User: The target is the DUF2007 domain-containing protein from Brevibacillus fortis: MGCRWMWIKWVTVHESYGLPRIVQEYRSYLEMKGISVRLLFRQTKKAGHVYTLQVPLAHEEQAKALLRDFQNTLK

The starting nanobody, numbered sequentially, is: QVQLVESGGGLVQPGGSLRLSCVDSRSDIRISTGNWYRQAPGKERELVAALLSGGRTLYADSVKGRFTISRDNAKNTVYLQMRDLKPEDTAVYYCNLLGPDDVGDRPWGQGTQVTVSS

Modelled complex:
């Protein structure tokens, strides 16, 4: 096998302000379904938090569908 | 200085039961998401059970019907009750408790070994 670089492009499937609980639950649900998840965090100057939940591009549509299903069960 | 502590693992025969415990003094389990992961040798860590802050539970298909996640608010403890254990359940089990304001990754504990063998 030759040496080969693989680019994993991470894409955003959810972004929210100041509510880490729901983002934590989305991460758990996606991970439970076997999807790799990256959680990014940015603190704003107003002490608010912006959370960005990302998945590999190859799983983008699957992750979005799973999150829609999960959101519907929360209602 | 107080760390997340998993306990209750052991050696058990197939079909047996164990109850794992998780305590993390940094977390209030009444308002936290509780998670149990496992990692078998040579495999990636996988999430097997989650207790959401509203009380809803999620399970991986491989353990659904056999594992139950629960909590005892008085003891600030999250449990994983494992029944009908199989050799495939052999792993180090890790818990993770995330409060409502937790951001980023949390450090893992040492885990508790579960071995299912004849």
């Amino acid at each position: 096998m030759g040496c080969r670089w693989m680019w994993i492009k991470w894409v955003t499937v959810h972004e929210s302000y100041g509510l880490p609980r729901i983002v934590q639950e989305y991460r758990s649900y996606l991970e439970m379904k076997g999807i790799s998840v990256r959680l990014l965090f940015r603190q704003t100057k107003k002490a608010g938090h912006v959370y960005t939940l990302q998945v590999p591009l190859a799983h983008e549509e699957q992750a979005k569908a799973l999150l829609r299903d999960f959101q519907n069960t929360l209602k | 200085q107080v760390q997340l502590v998993e306990s209750g693992g052991g050696l058990v025969q197939p079909g047996g039961s164990l109850r794992l415990s998780c305590v993390d003094s940094r977390s209030d389990i009444r308002i936290s998401t509780g998670n149990w992961y496992r990692q078998a040798p040579g495999k990636e860590r996988e999430l097997v059970a989650a207790l959401l802050s509203g009380g809803r539970t999620l399970y991986a298909d491989s353990v659904k019907g056999r594992f139950t996640i629960s909590r005892d608010n008085a003891k600030n403890t999250v449990y994983l009750q494992m029944r009908d254990l199989k050799p495939e359940d052999t792993a180090v089990y890790y818990c993770n408790l995330l409060g409502p304001d937790d951001v980023g990754d949390r450090p893992w504990g040492q885990g508790t070994q579960v071995t299912v063998s004849s």

Advisor: All structures and outcomes here are computed predictions, untested by experiment.

User: The first trial puts aspartate in place of the binder's Asn35 and arginine in place of Ser53. Is binding tighter or looser?

Advisor: Far looser, by prediction, so the starting design remains the baseline. In CDR1, Asn35 hydrogen-bonds to the target's Ser28; in CDR2, Ser53 rests against its Arg21 and hydrogen-bonds to Glu25. The variant has no reliable pose, and either substitution could be responsible.

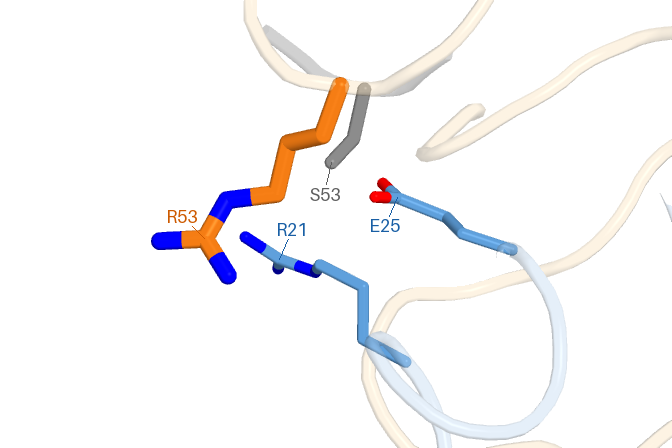
Arginine in place of Ser53, overlaid on the baseline pose near Arg21 and Glu25, with the old side chain gray, the new one orange and target residues blue. Each close-up shows one of several predicted models, with close polar atoms joined by dashes; some don't hold up in repeat predictions, and the text doesn't count them.

User: Is isoleucine in place of Leu98, in CDR3, a gain or a loss?

Advisor: Neither, in the prediction, so Leu98 stays. Both of these similar hydrophobic side chains lie against the target's Gln24.

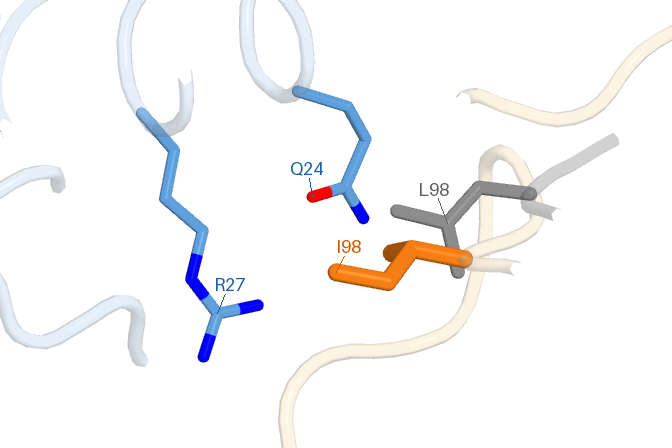
Isoleucine in place of Leu98, with target Gln24 and Arg27.

User: What happens to affinity with leucine in place of Ile31 and tyrosine in place of Thr33, both in CDR1?

Advisor: Predicted affinity holds steady, and neither is kept. Either residue at 31 only grazes the target's Arg21. Thr33 brushes Gln24, and tyrosine extends that faint contact to Arg21 and Glu25. The binder's Arg56 trades a hydrogen bond to Thr73 for a salt bridge with Glu25, which also gains a backbone hydrogen bond with Ser53.

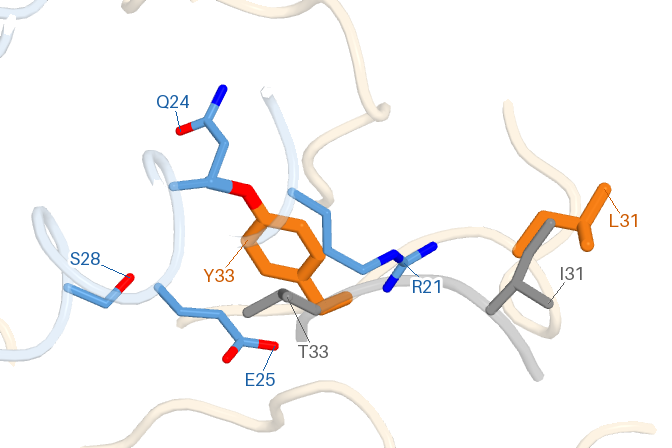
Leucine at 31 and tyrosine at 33, with target Arg21, Gln24 and Glu25.

User: Would aspartate in place of Asn35, alone, change binding?

Advisor: Yes, it is predicted to bind far more weakly and is dropped. No dependable pose emerges, so this substitution suffices for a loss like the first trial's. Aspartate cannot donate a hydrogen bond to the target's Ser28 as asparagine can, and its charge may repel nearby Glu31.

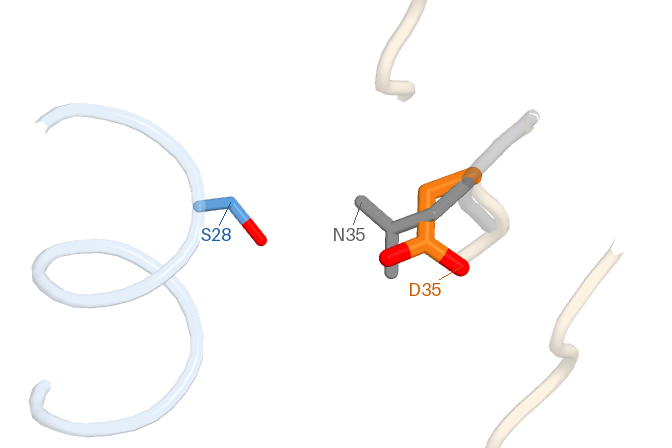
Aspartate in place of Asn35, overlaid on the baseline pose near target Ser28.

User: How does glycine in place of Ser53 affect target engagement?

Advisor: Engagement is predicted to strengthen, making this the baseline. Serine's contacts give way to backbone hydrogen bonds with the target's Arg21 and Glu25, suggesting that the loop's main chain settles better against the helix.

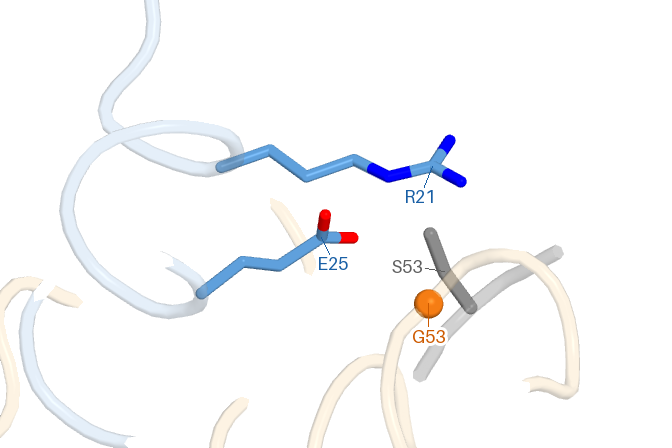
Glycine in place of Ser53, with target Arg21 and Glu25.

User: Is tryptophan in place of Gly53 tighter or looser?

Advisor: Neither; predicted affinity matches the baseline, and glycine stays. Tryptophan keeps the backbone bond to the target's Glu25 and leans on Arg21 instead of bonding to it. Small size alone therefore seems not to explain glycine's gain.

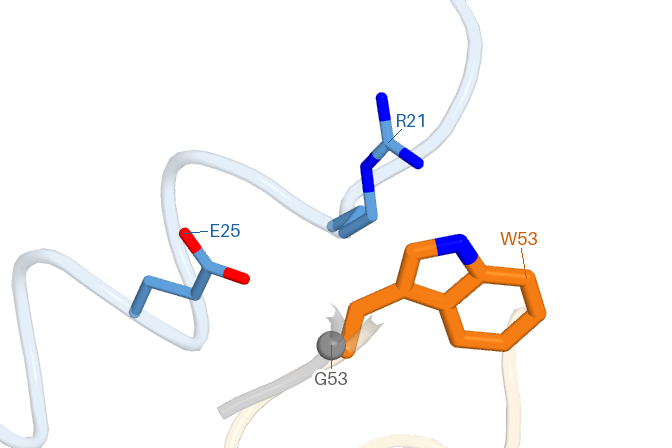
Tryptophan in place of Gly53, with target Arg21 and Glu25.

User: Are valine in place of Leu58 and serine in place of Asp101 a gain or a loss?

Advisor: A predicted loss, so both are dropped. Leu58, in CDR2, contacts the target's Tyr29 and Met32, while the shorter valine reaches only Met32. Either residue at 101, in CDR3, just skims Leu19 and Pro20. Lost packing is the likelier cause, though it is not isolated.

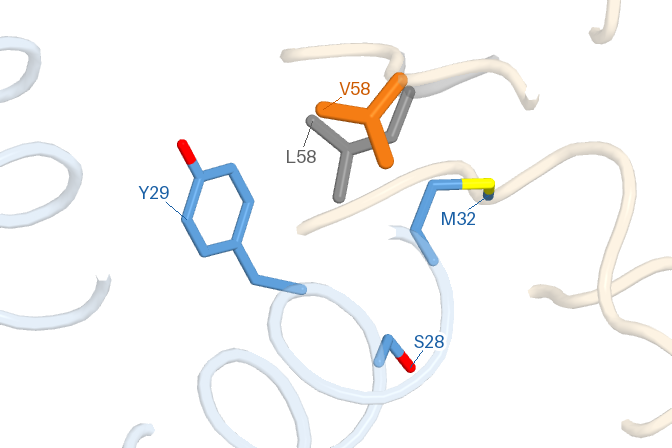
Valine in place of Leu58, with target Tyr29 and Met32.

User: What happens to affinity with isoleucine in place of Leu58?

Advisor: Modelled affinity is level, and leucine stays. Isoleucine retains the target's Tyr29 and Met32 and adds Ser28, while the binder's Arg56 meets Phe70. A hydrophobic side chain of leucine's size appears sufficient.

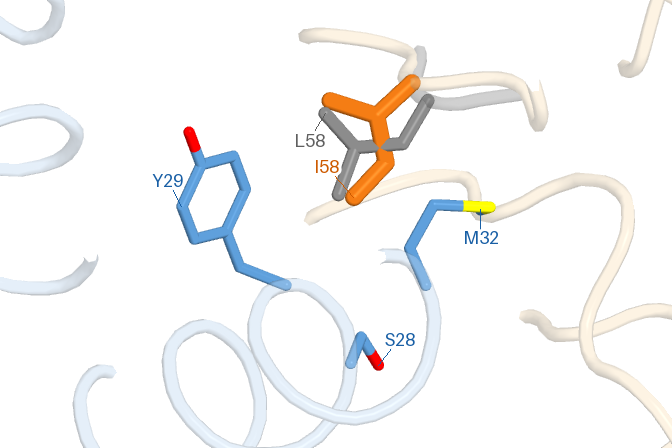
Isoleucine in place of Leu58, with target Ser28, Tyr29 and Met32.

User: Would isoleucine in place of Thr33, alanine in place of Pro100 and tyrosine in place of Gly104 change binding?

Advisor: Essentially no, by prediction, and none is kept. Position 33 exchanges a hydrogen bond to the target's Gln24 for packing along Arg21, Gln24 and Glu25. In CDR3, Tyr104 reaches Phe41, Ala100 loses proline's light contacts, and Gly99 and Asp102 lose their backbone bonds to Gln24. Gains and losses may cancel.

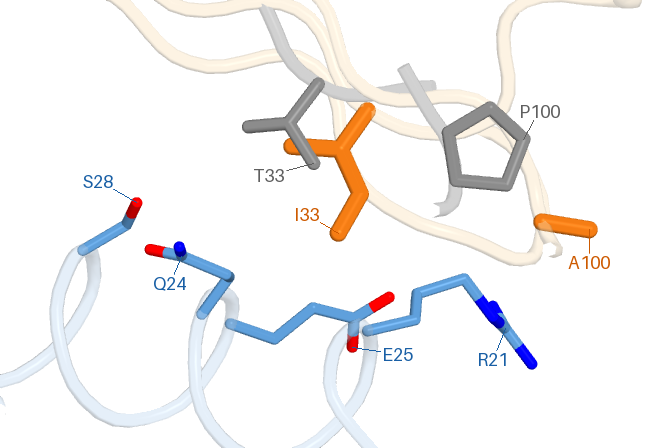
Isoleucine at 33 and alanine at 100, with target Arg21, Gln24 and Glu25.

User: How do isoleucine in place of Thr33 and aspartate in place of Leu98 affect engagement?

Advisor: Stronger engagement is predicted, and both enter the baseline. Ile33 replaces threonine's hydrogen bond with packing against the target's Gln24 and Glu25. Asp98 preserves leucine's Gln24 contact and adds a salt bridge to Arg27. That charge pairing plausibly helps, but neither substitution is tried alone.

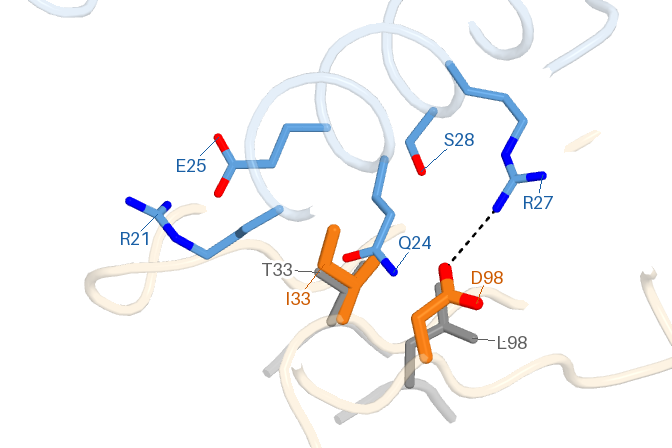
Isoleucine at 33 and aspartate at 98, with target Gln24, Glu25 and Arg27.

User: With threonine in place of Asn35 and serine in place of Arg56, is binding tighter or looser?

Advisor: Far looser in the prediction, so the baseline stands. Asn35 bonds to the target's Ser28, while Arg56 pairs with Glu25 and lies against Leu74. The shorter replacements may not span those gaps, but without a credible pose the cause is uncertain.

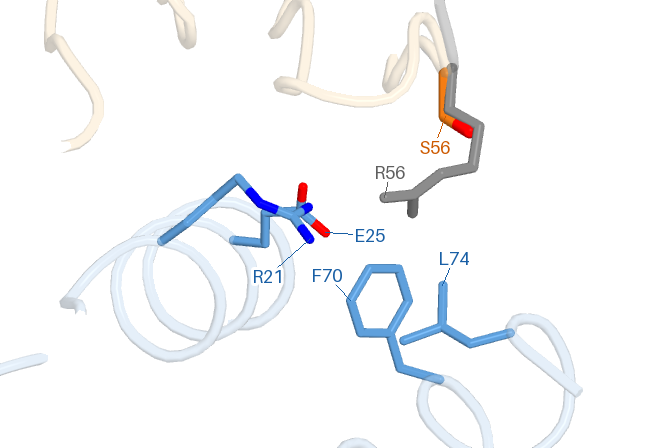
Serine in place of Arg56, overlaid on the baseline pose near target Glu25 and Leu74.

User: Are serine in place of Asp102 and arginine in place of Gly104 a gain or a loss?

Advisor: A predicted wash, and neither is kept. Serine retains the bond to the target's Gln24, which uses the binder's backbone. Arg104 finds no lasting partner where glycine brushes Arg27 and Leu39, and the binder's Val103 trades Phe41 for Leu39.

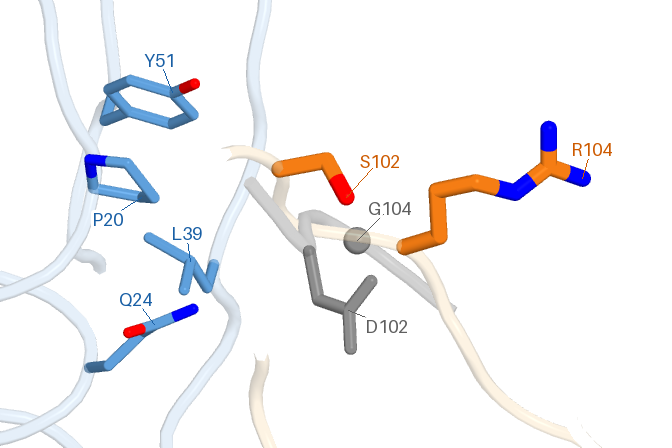
Serine at 102 and arginine at 104, with target Gln24 and Leu39.

User: What happens to affinity with lysine in place of Asn35, arginine in place of Pro100 and asparagine in place of Asp101?

Advisor: Predicted affinity rises, and all three join the baseline. The contacts explain this poorly: Lys35 gives up the Ser28 bond and approaches the target's like-charged Arg27, while positions 100 and 101 stay peripheral. The binder's Asp105 does gain a salt bridge to Arg27, which may compensate.

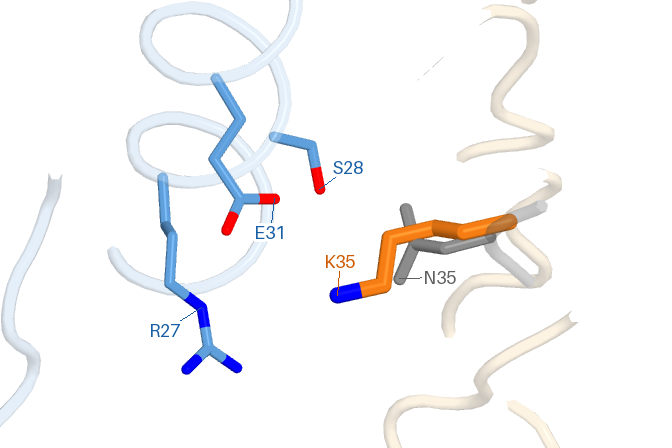
Lysine in place of Asn35, with target Arg27, Ser28 and Glu31.

User: Would phenylalanine in place of Leu52, tryptophan in place of Arg56 and leucine in place of Val103 change binding?

Advisor: Yes, predicted binding is far weaker, and all are dropped. Phe52, in CDR2, trades the target's Phe70 for Ser28, and Trp56 contacts Phe70 instead of Leu74. Leu103 keeps Phe41 but leaves Tyr51 for Leu39 and a backbone bond to Arg27. Asp105's salt bridge also disappears. The combined bulk may shift the binder.

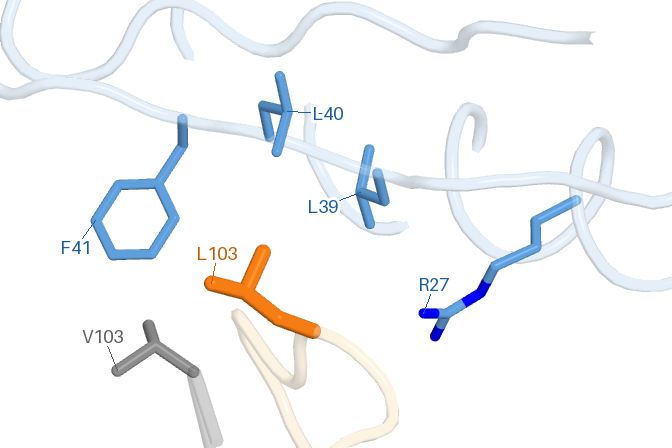
Leucine in place of Val103, with the baseline overlaid on the new pose near target Arg27, Leu39 and Phe41.

User: How do aspartate in place of Ser32 and asparagine in place of Lys35 affect engagement?

Advisor: Weaker engagement is predicted, so the baseline holds. Asp32, in CDR1, loses serine's faint contact with the target's Arg21 and Gln24. Asn35 restores the Ser28 bond, but Arg27 loses Asp105 and gains the binder's Arg106 as a neighbor, a plausibly costly exchange of charges.

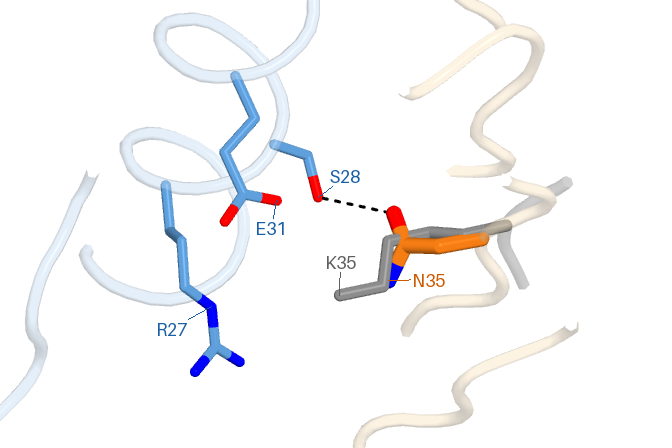
Asparagine in place of Lys35, with target Arg27 and Ser28.

User: With leucine in place of Ile33, asparagine in place of Lys35 and tyrosine in place of Asp98, is binding tighter or looser?

Advisor: Looser, by prediction, and none is kept. Leu33 adds contact with the target's Arg21, and Asn35 regains Ser28. However, Tyr98 offers Arg27 a hydrogen bond instead of a salt bridge, and Gly99 and Asp102 lose their backbone bonds to Gln24. Those losses may outweigh the gains.

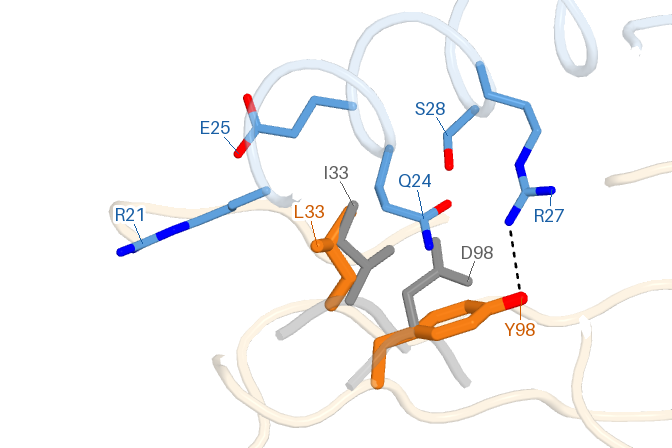
Leucine at 33 and tyrosine at 98, with target Arg21, Gln24 and Arg27.

User: Are lysine in place of Gly53 and glycine in place of Val103 a gain or a loss?

Advisor: A large predicted loss, so both are dropped. Gly53 only lightly touches the target in this baseline, whereas lysine brings positive charge against Arg21. Gly103 abandons valine's packing with Phe41 and Tyr51, and Gly99 loses its Gln24 bond. Repulsion and lost hydrophobic contact could both contribute.

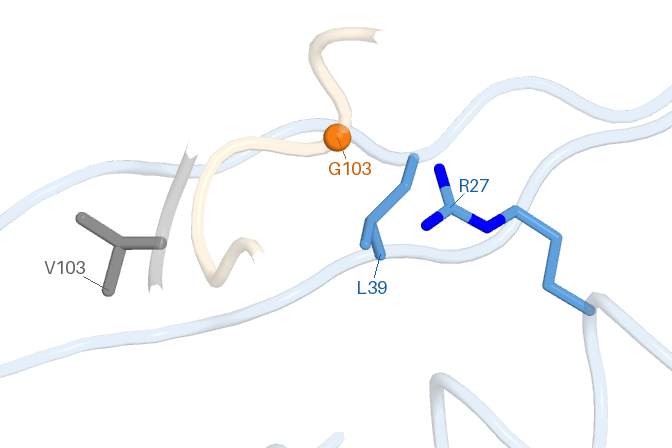
Glycine in place of Val103, with the baseline overlaid on the new pose near target Arg27 and Leu39.

User: What happens to affinity with proline in place of Leu52?

Advisor: Predicted affinity falls sharply, and leucine stays. Proline keeps the target's Glu25 but misses Phe70, and the binder's Arg56 loses Leu74. Its short, rigid ring may both remove packing and distort CDR2.

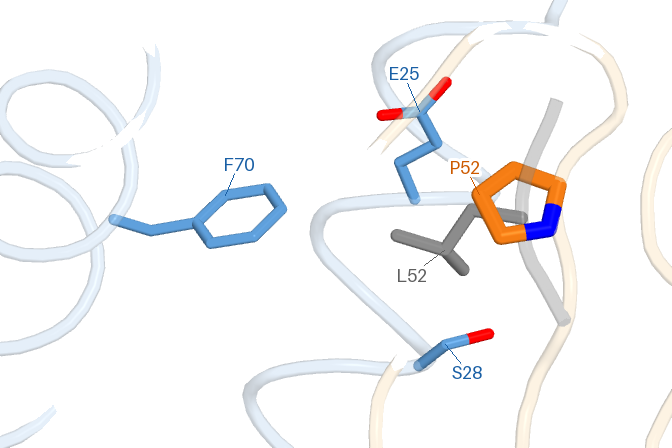
Proline in place of Leu52, with target Glu25 and Phe70.

User: Which design is best overall?

Advisor: The baseline carrying Ile33, Lys35, Gly53, Asp98, Arg100 and Asn101: QVQLVESGGGLVQPGGSLRLSCVDSRSDIRISIGKWYRQAPGKERELVAALLGGGRTLYADSVKGRFTISRDNAKNTVYLQMRDLKPEDTAVYYCNLDGRNDVGDRPWGQGTQVTVSS

It is predicted to bind far better than the start, with moderate confidence in the modelled interface.

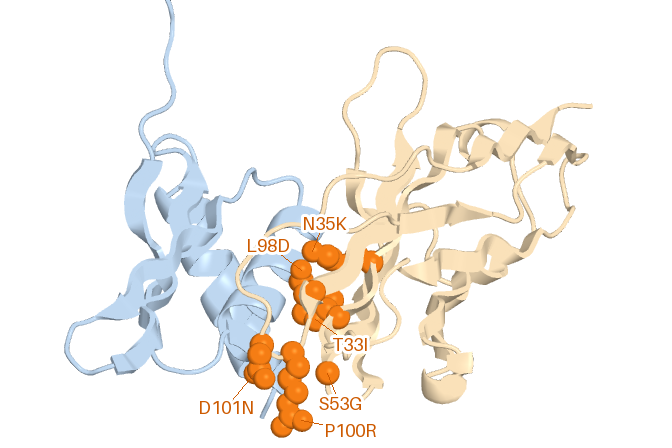
The final complex, with the target pale blue, the binder pale orange and side chains that differ from the start as orange spheres.

User: What does this target want from a binder?

Advisor: The predictions favor nonpolar packing along its helical face: Ile33 against the target's Gln24 and Glu25, Leu52 against Glu25 and Phe70, and leucine or isoleucine at 58 against Tyr29. Val103 covers Phe41 and Tyr51 on the strands, and the long Arg56 reaches Leu74. Framework Tyr37, bonded to Glu31, and Leu47, against Ser28, Glu31 and Met32, also contribute contacts but are never varied.

The favored polar arrangement has acidic residues at 98 and 105 pairing with the target's Arg27, and the backbone at 99 and 102 bonding to Gln24. Position 53 accepts glycine or tryptophan, and the best design has lysine at 35, for unclear reasons.

The predictions most clearly disfavor aspartate at 35 and proline at 52. Positive charge at 53, valine at 58, and replacing Arg56 or Val103 also look risky, though that evidence comes only from combined substitutions.